# Reshaping a nanobody against an HMA domain-containing protein

An aspartate on a β-strand was the most distinctive residue of this site on the target, an HMA domain-containing protein. The starting nanobody met it with a salt bridge and hydrogen bonds, laying its CDR3 loop along that strand while CDR1 and CDR2 reached the neighboring helix.

Target sequence: METTTYPVTGMTCGHCVTSVTAEVSRIPGVTDVAVDLAGGTVTVSADRAIDRETVRAAVDEAGYELGGAS

Starting nanobody: QLQLVESGGGLVQAGGSMRLSCAASGTEEIAIMGWHRQAPGKQRELVARIIEDFARYDDSVKGRFTISRDNTKNTVYLQMNSLKVEDTAVYYCAAITPSTYLRLSEFDYWGQGTQVTVSS

Predicted complex (target, then binder):
Amino acid sequence: METTTYPVTGMTCGHCVTSVTAEVSRIPGVTDVAVDLAGGTVTVSADRAIDRETVRAAVDEAGYELGGAS
Amino acid sequence: QLQLVESGGGLVQAGGSMRLSCAASGTEEIAIMGWHRQAPGKQRELVARIIEDFARYDDSVKGRFTISRDNTKNTVYLQMNSLKVEDTAVYYCAAITPSTYLRLSEFDYWGQGTQVTVSS
Repeated sequence: METTTYPVTGMTCGHCVTSVTAEVSRIPGVTDVAVDLAGGTVTVSADRAIDRETVRAAVDEAGYELGGAS
Repeated sequence: QLQLVESGGGLVQAGGSMRLSCAASGTEEIAIMGWHRQAPGKQRELVARIIEDFARYDDSVKGRFTISRDNTKNTVYLQMNSLKVEDTAVYYCAAITPSTYLRLSEFDYWGQGTQVTVSS
């Protein structure tokens, strides 16, 4: 089990938080997702290792940008 | 504020079908809806959840239960087919509203529960 926190830029409202959560939750192996608008982060918990690029693509699909790993 | 009211529970024979409804009252948009259940002597467990149009199910109900959402009525449904005695439980509707922080595993609002009894 892995838990990783990524910075995310461009989120400005609660709907942004929902969109990021939805896209990241679709990644196979993801068991939990937490998105913090004020901190500008997404935290991904999974039953396997998830490539950073896979998370980046999901965040991009939601309309936002993945920053560096925290 | 958000209030959740479950309906549709009752007694049904094994192999039967039942549809649960959860009406949300309030003007808040709902990000995530879920159904949980608690059988006698067991802990409450997630049965199904839906985010936008993406649904996830517990393995014990896959292929038998369907969660769906009617955004125009702010209502979520759980269609339960091929019911088994082990599906007997109190079923709870739960919701997460959009906010500055959201954790997929943490539901903020809960209904009072509706009893589902499956007899053989």

All structures and binding effects here came from computation, not measurement. Each design was made from, and compared with, the best so far, called the incumbent. Substitutions were always in the binder, and numbering is sequential along each chain rather than by an antibody scheme.

## E29->Y and S105->D

Predicted binding under E29->Y and S105->D was impaired. Binder E29, in CDR1, had hydrogen-bonded to target H15, and binder S105, in CDR3, to target D32, the strand aspartate. The variant could not be placed reliably. A carboxylate beside D32 might have been repelled, but either substitution could have been responsible.

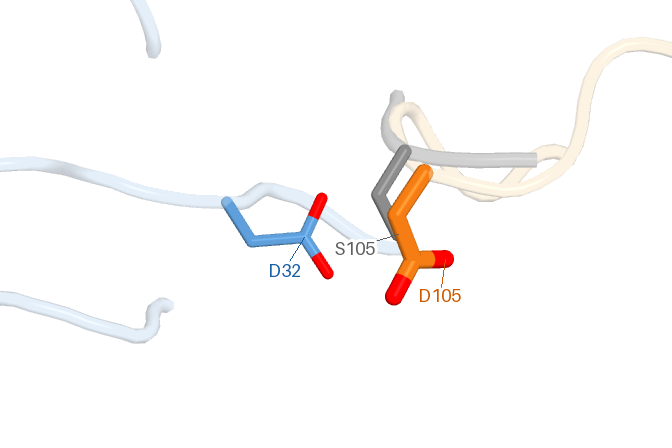
S105->D beside target D32, with the old side chain gray, the new one orange and the target's residues blue. Dashes in these pictures mark polar contacts in a single prediction; the text follows the consensus of the predictions, so the two can differ.

## E52->L

In predicted binding, E52->L put the design on par with the incumbent. The CDR2 glutamate had rested against target A22. Leucine reached both T18 and A22, and binder F54 also met A22. The extra packing brought no evident benefit, so glutamate stayed.

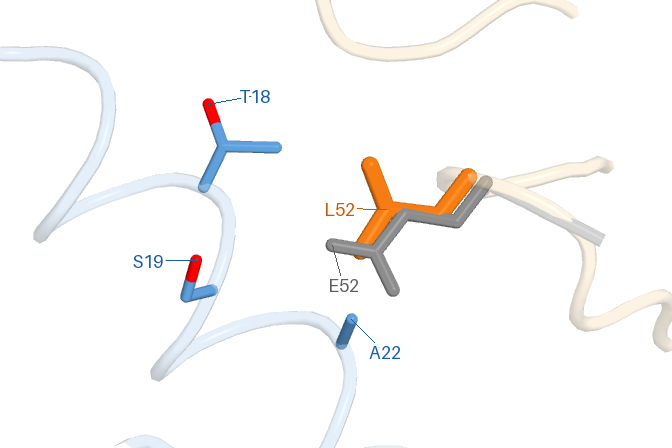
E52->L with target T18, S19 and A22.

## R103->G

With R103->G in place, the binder was expected to hold the target more loosely. The CDR3 arginine had formed a salt bridge with target D32 and lain against A34. No dependable complex emerged, but glycine offers neither charge nor side-chain packing, and its flexibility may also have unsettled the strand pairing.

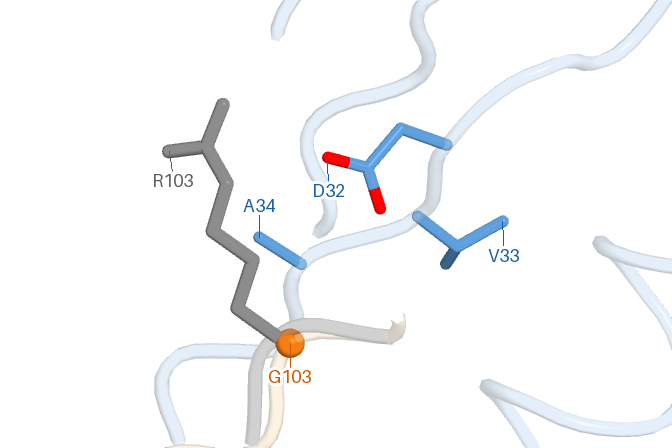
R103->G with target D32, V33 and A34.

## A31->S and L102->V

The design with A31->S and L102->V was probably indistinguishable from the incumbent in modelled affinity. In CDR1, serine touched target T18 as alanine had. In CDR3, the shorter valine kept leucine's contact with target V17 and backbone bond to V35, but lost T21.

Elsewhere, binder D53 gained a salt bridge to target R26 and binder L104 a backbone hydrogen bond to target D32, while binder E52 left target A22. Gains and losses may have cancelled, and neither substitution was kept.

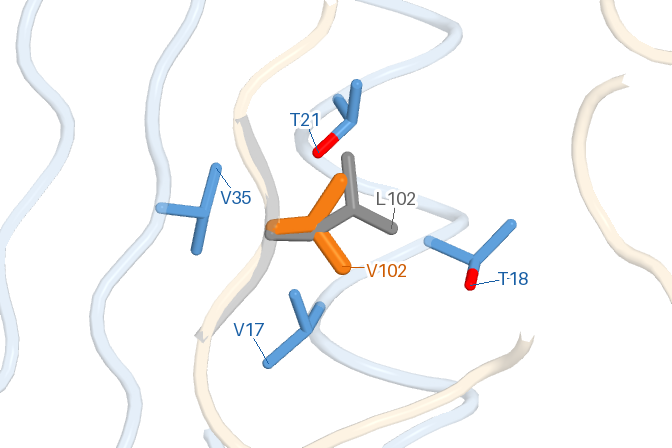
L102->V with target V17, T18, T21 and V35.

## S105->R

Consider S105->R, which hurt predicted binding. Serine had hydrogen-bonded to target D32 through both backbone and side chain. Arginine might seem a natural partner for aspartate, yet the variant found no convincing placement. A small hydroxyl perhaps fitted here better than a long, charged group.

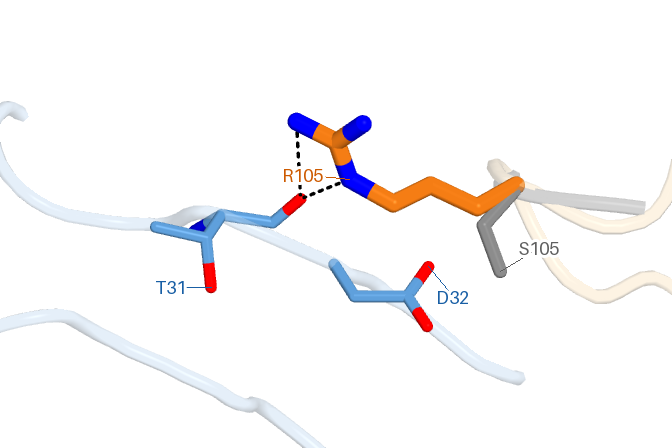
S105->R with target T31 and D32.

## S99->Y and T100->I

Computed binding under S99->Y and T100->I was weakened. At CDR3 position 99, tyrosine only grazed target G14 and V17, as serine had. Isoleucine preserved threonine's backbone bond with target L37 but no longer packed against that residue. That loss may have mattered, although the bulky tyrosine could not be excluded as a cause.

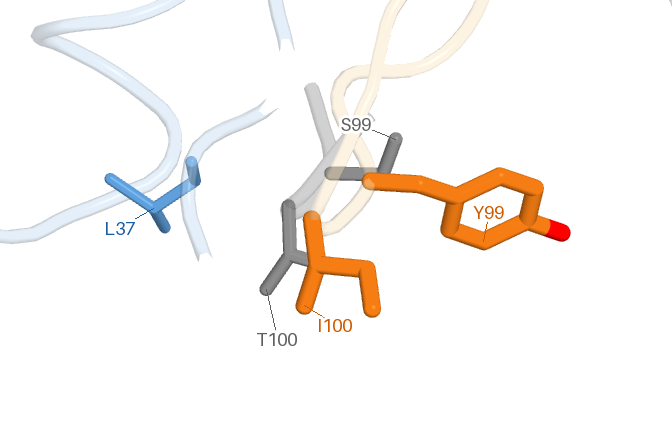
T100->I and S99->Y with target L37.

## D53->T and L102->V

Together, D53->T and L102->V left the design level with the incumbent in predicted affinity, and neither was retained. Binder D53, in CDR2, had only brushed target R26, and threonine made no lasting contact. Valine again kept target V17 and V35 while losing T21, and the backbone of binder L104 again bonded to target D32. Position 102 apparently tolerated a smaller hydrophobic residue.

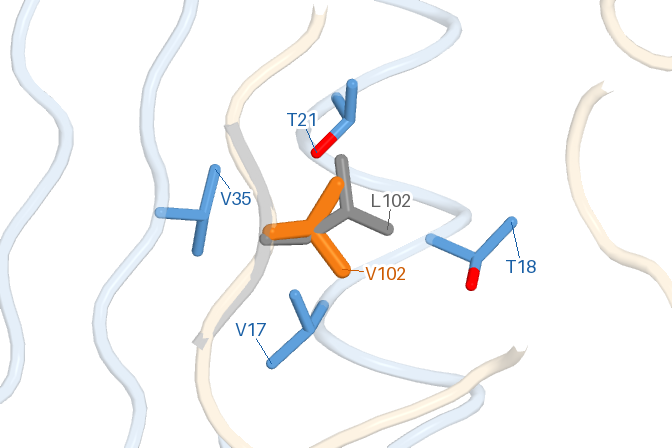
L102->V among target V17, T18, T21 and V35.

## D53->R

Once D53->R was introduced, the binder was predicted to bind as before. Arginine gave up aspartate's faint contact with target R26 and found no steady partner, perhaps avoiding the like charge. Binder R56 lost its hydrogen bond to the backbone of target S25, and binder P98 its packing against target G14, without evident cost. The incumbent stayed.

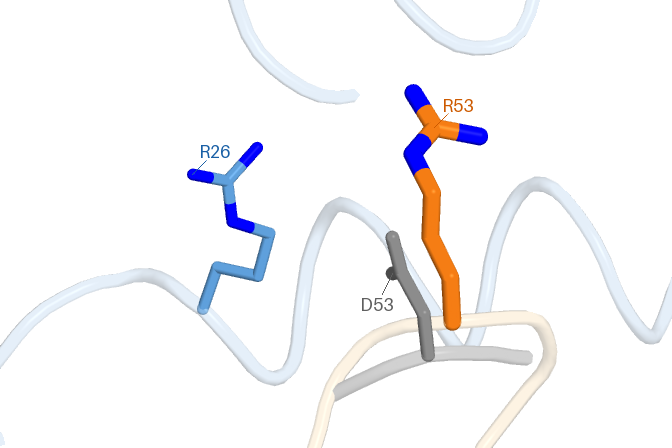
D53->R with target R26.

## S99->Y and L102->E

The design with S99->Y and L102->E was predicted to be far looser than the incumbent. Binder S99 had hardly met the target, whereas L102 had nestled against target V17 and T21. No trustworthy arrangement was found for the variant. Burying a carboxylate against that largely nonpolar patch would be costly, which may explain why this pair fared so poorly, though glutamate was never tried alone.

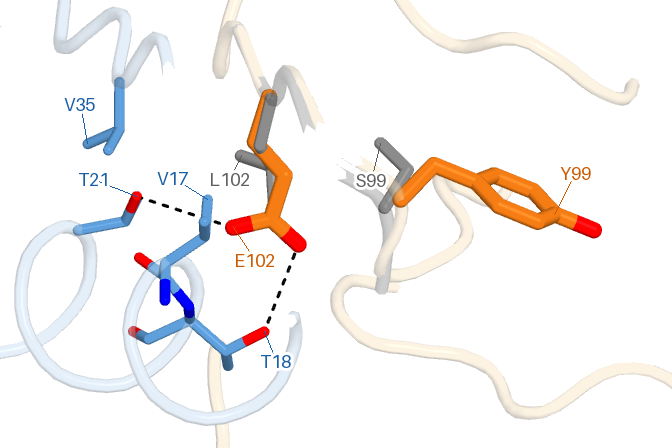
L102->E and S99->Y with target V17, T18, T21 and V35.

## E29->D and Y101->R

Take E29->D with Y101->R, a pair that did not change predicted binding. The shorter aspartate lost glutamate's hold on target H15. In CDR3, arginine exchanged tyrosine's packing against target A34 and D36 for a salt bridge with D36. The new charge pair may have offset those losses, but neither substitution was carried forward.

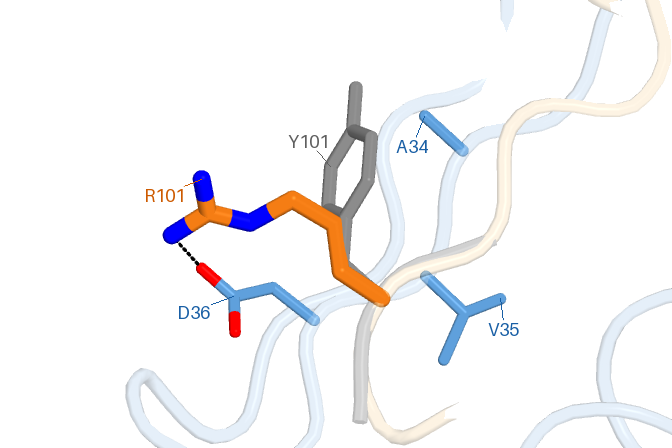
Y101->R with target A34, V35 and D36.

## L102->I

Predicted binding under L102->I was improved. Isoleucine kept the contact with target V17 and the backbone bond to V35, while leaning on T18 instead of T21. Binder Y101 gained packing against target V35, and binder P98 lost its packing against target G14.

Side chains branched at the β-carbon favor strands, but valine shares that branching and had brought no gain in its paired designs. Isoleucine plausibly combined a suitable shape with enough bulk to fill the space beside the helix. This design became the incumbent.

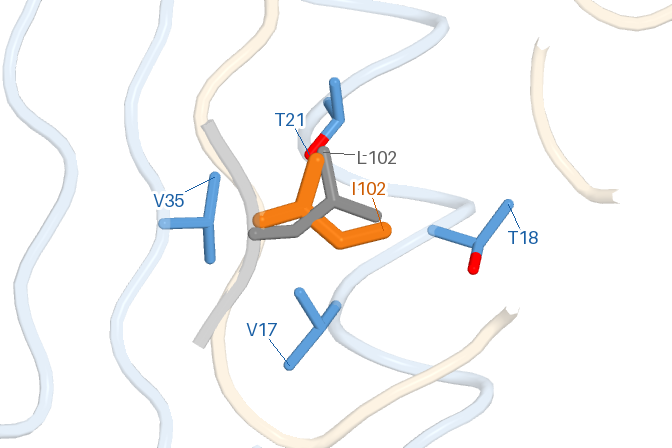
L102->I with target V17, T18, T21 and V35.

## R56->L and S105->K

In modelled binding, R56->L with S105->K made the design inferior to the new incumbent. Binder R56, in CDR2, had by now been hydrogen-bonding to the backbone of target V30, which leucine's side chain could not do. Lysine kept position 105's backbone bond to target D32 but replaced serine's side-chain hydrogen bond with packing, and formed no salt bridge. Either loss could have contributed.

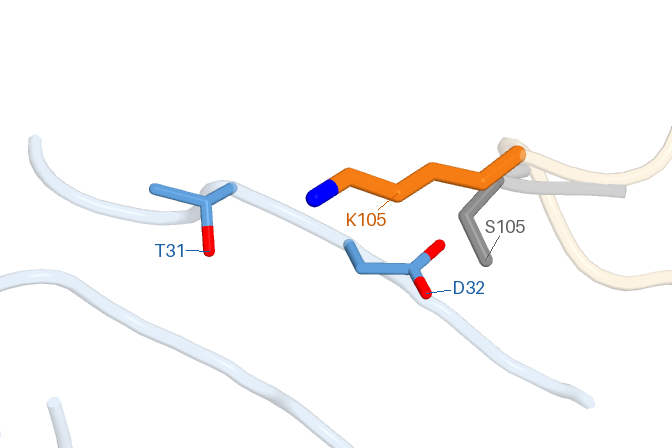
S105->K with target T31 and D32.

## P98->V and L104->I

With P98->V and L104->I in place, the binder was expected to grip the target more tightly. In CDR3, proline had only skimmed target T18, whereas valine settled against G14 and H15. Binder E29 also regained its hydrogen bond and packing with target H15.

At position 104, isoleucine kept leucine's packing and backbone pairing with target V33. It lost T21 in this model, and lay against D32 instead of hydrogen-bonding to it. Better contact with the helix, a stronger strand preference, or both might explain the gain. Both substitutions entered the incumbent.

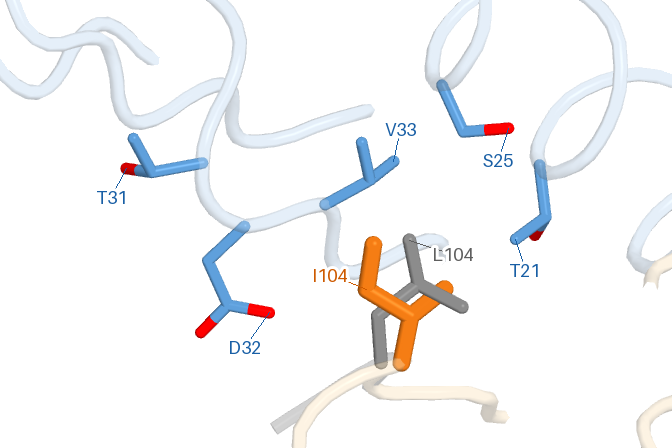
L104->I with target T21, S25, T31, D32 and V33.

## I32->S

The design with I32->S was probably tighter than the incumbent, by prediction. Binder I32, in CDR1, had scarcely reached target T21, and serine made no persistent contact, so direct contacts did not explain the result.

Elsewhere, binder D53 gained a salt bridge with target R26, while binder F54 and I102 picked up packing against target S25 and T18, respectively. Removing bulk may have let the neighboring loops sit closer to the helix. Serine was carried forward.

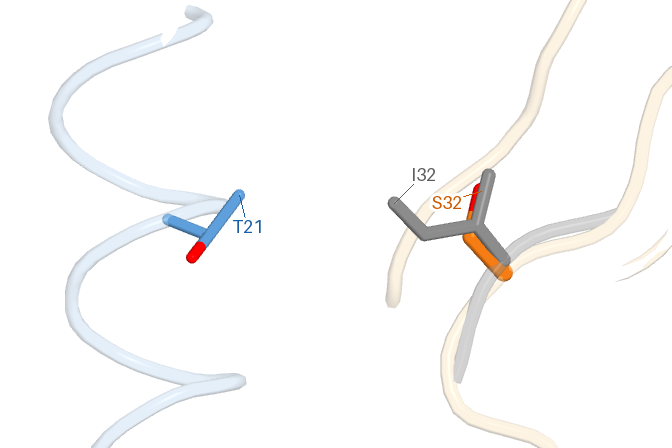
Binder I32->S with target T21.

## E52->T and I104->Q

Consider E52->T with I104->Q, which hurt predicted binding severely. Threonine kept the contact with target A22 but lost glutamate's hydrogen bond to S19, while removing a like charge near E23. Binder I104 had lain against target T21, D32 and V33. Glutamine kept T21 and V33, including the backbone pairing, lost D32 and hydrogen-bonded to S25. Binder R49 also gained a bond to the backbone of target T31.

These contacts did not readily explain so large a drop. Partly burying a polar amide may have cost more than its hydrogen bond repaid, but the two substitutions were not separated.

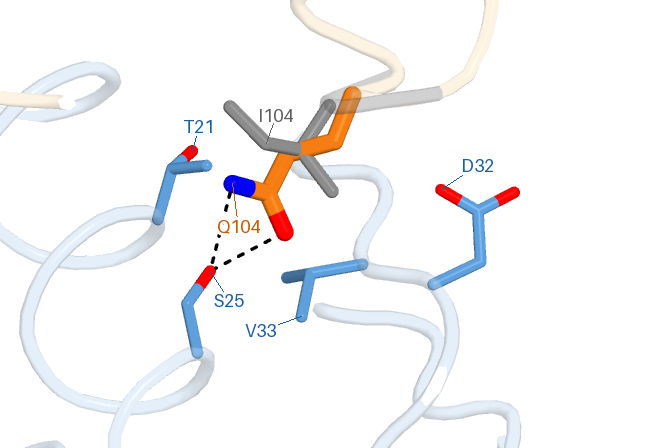
I104->Q with target T21, S25, D32 and V33.

## R103->H

Modelled binding under R103->H was impaired. Histidine lay against target D32 and A34 as arginine had, but a hydrogen bond replaced the salt bridge to D32. Binder S105 also lost its backbone bond to that aspartate. A shorter, mostly neutral side chain was presumably a poorer partner for the carboxylate.

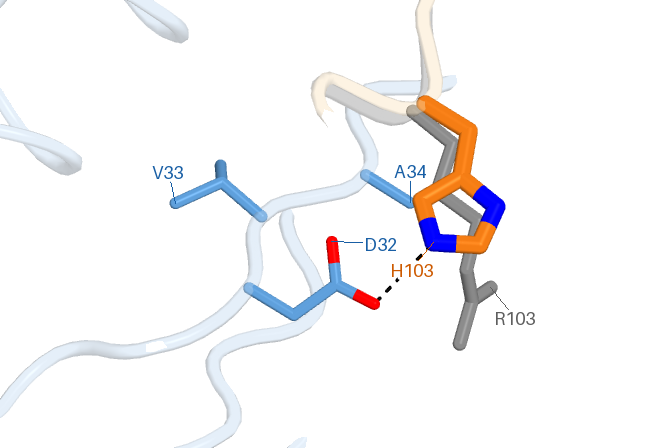
R103->H with target D32, V33 and A34.

## R103->Y

In predicted affinity, R103->Y left the design below the incumbent. Tyrosine likewise kept the packing against target D32 and A34 and traded the salt bridge for a hydrogen bond, and binder S105 again lost its backbone bond to D32. Together with glycine and histidine, this suggested that arginine's charge and reach both mattered.

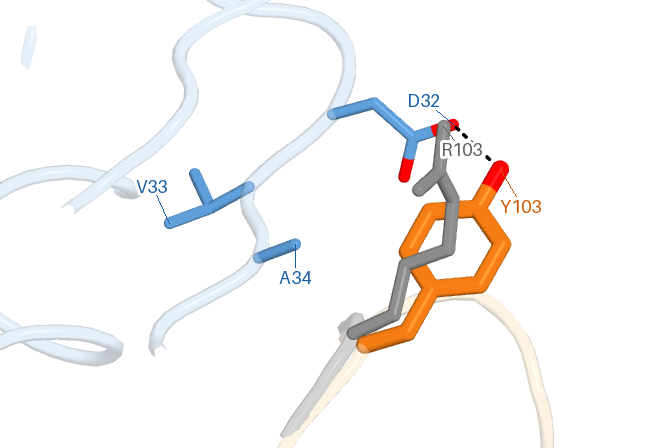
R103->Y with target D32, V33 and A34.

## What this target wanted from a binder

The best design carried I32->S, P98->V, L102->I and L104->I, and was predicted to bind far better than the starting nanobody, through a confidently modelled interface.

Final sequence: QLQLVESGGGLVQAGGSMRLSCAASGTEEIASMGWHRQAPGKQRELVARIIEDFARYDDSVKGRFTISRDNTKNTVYLQMNSLKVEDTAVYYCAAITVSTYIRISEFDYWGQGTQVTVSS

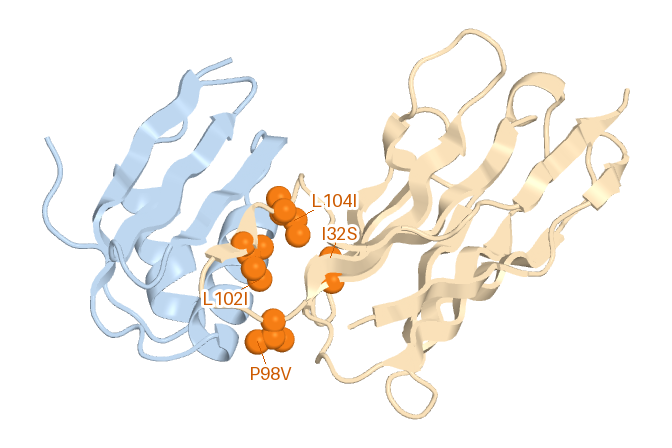
The whole final complex, with the target pale blue, the binder pale orange and side chains that differ from the start as orange spheres.

The predictions favored a CDR3 that paired with the target's strand, joining the backbones of binder positions 100, 102 and 104 to target L37, V35 and V33. Hydrophobic, β-branched side chains suited the face toward the helix: isoleucine at 102 and, as a pair, valine at 98 with isoleucine at 104. Target D32 was best served by arginine at binder position 103 and a small serine at 105.

Around that core, the models preferred serine to isoleucine at binder position 32, with CDR2 lying along the helix and binder E29 meeting target H15. Binder positions 31, 52, 53 and 101 each tolerated some change without gain. The predictions argued against replacing R103 with an uncharged residue or placing a charge at 105. With less certainty, because these substitutions came in pairs, they also disfavored tyrosine at 99 and charged or polar side chains at 102 and 104.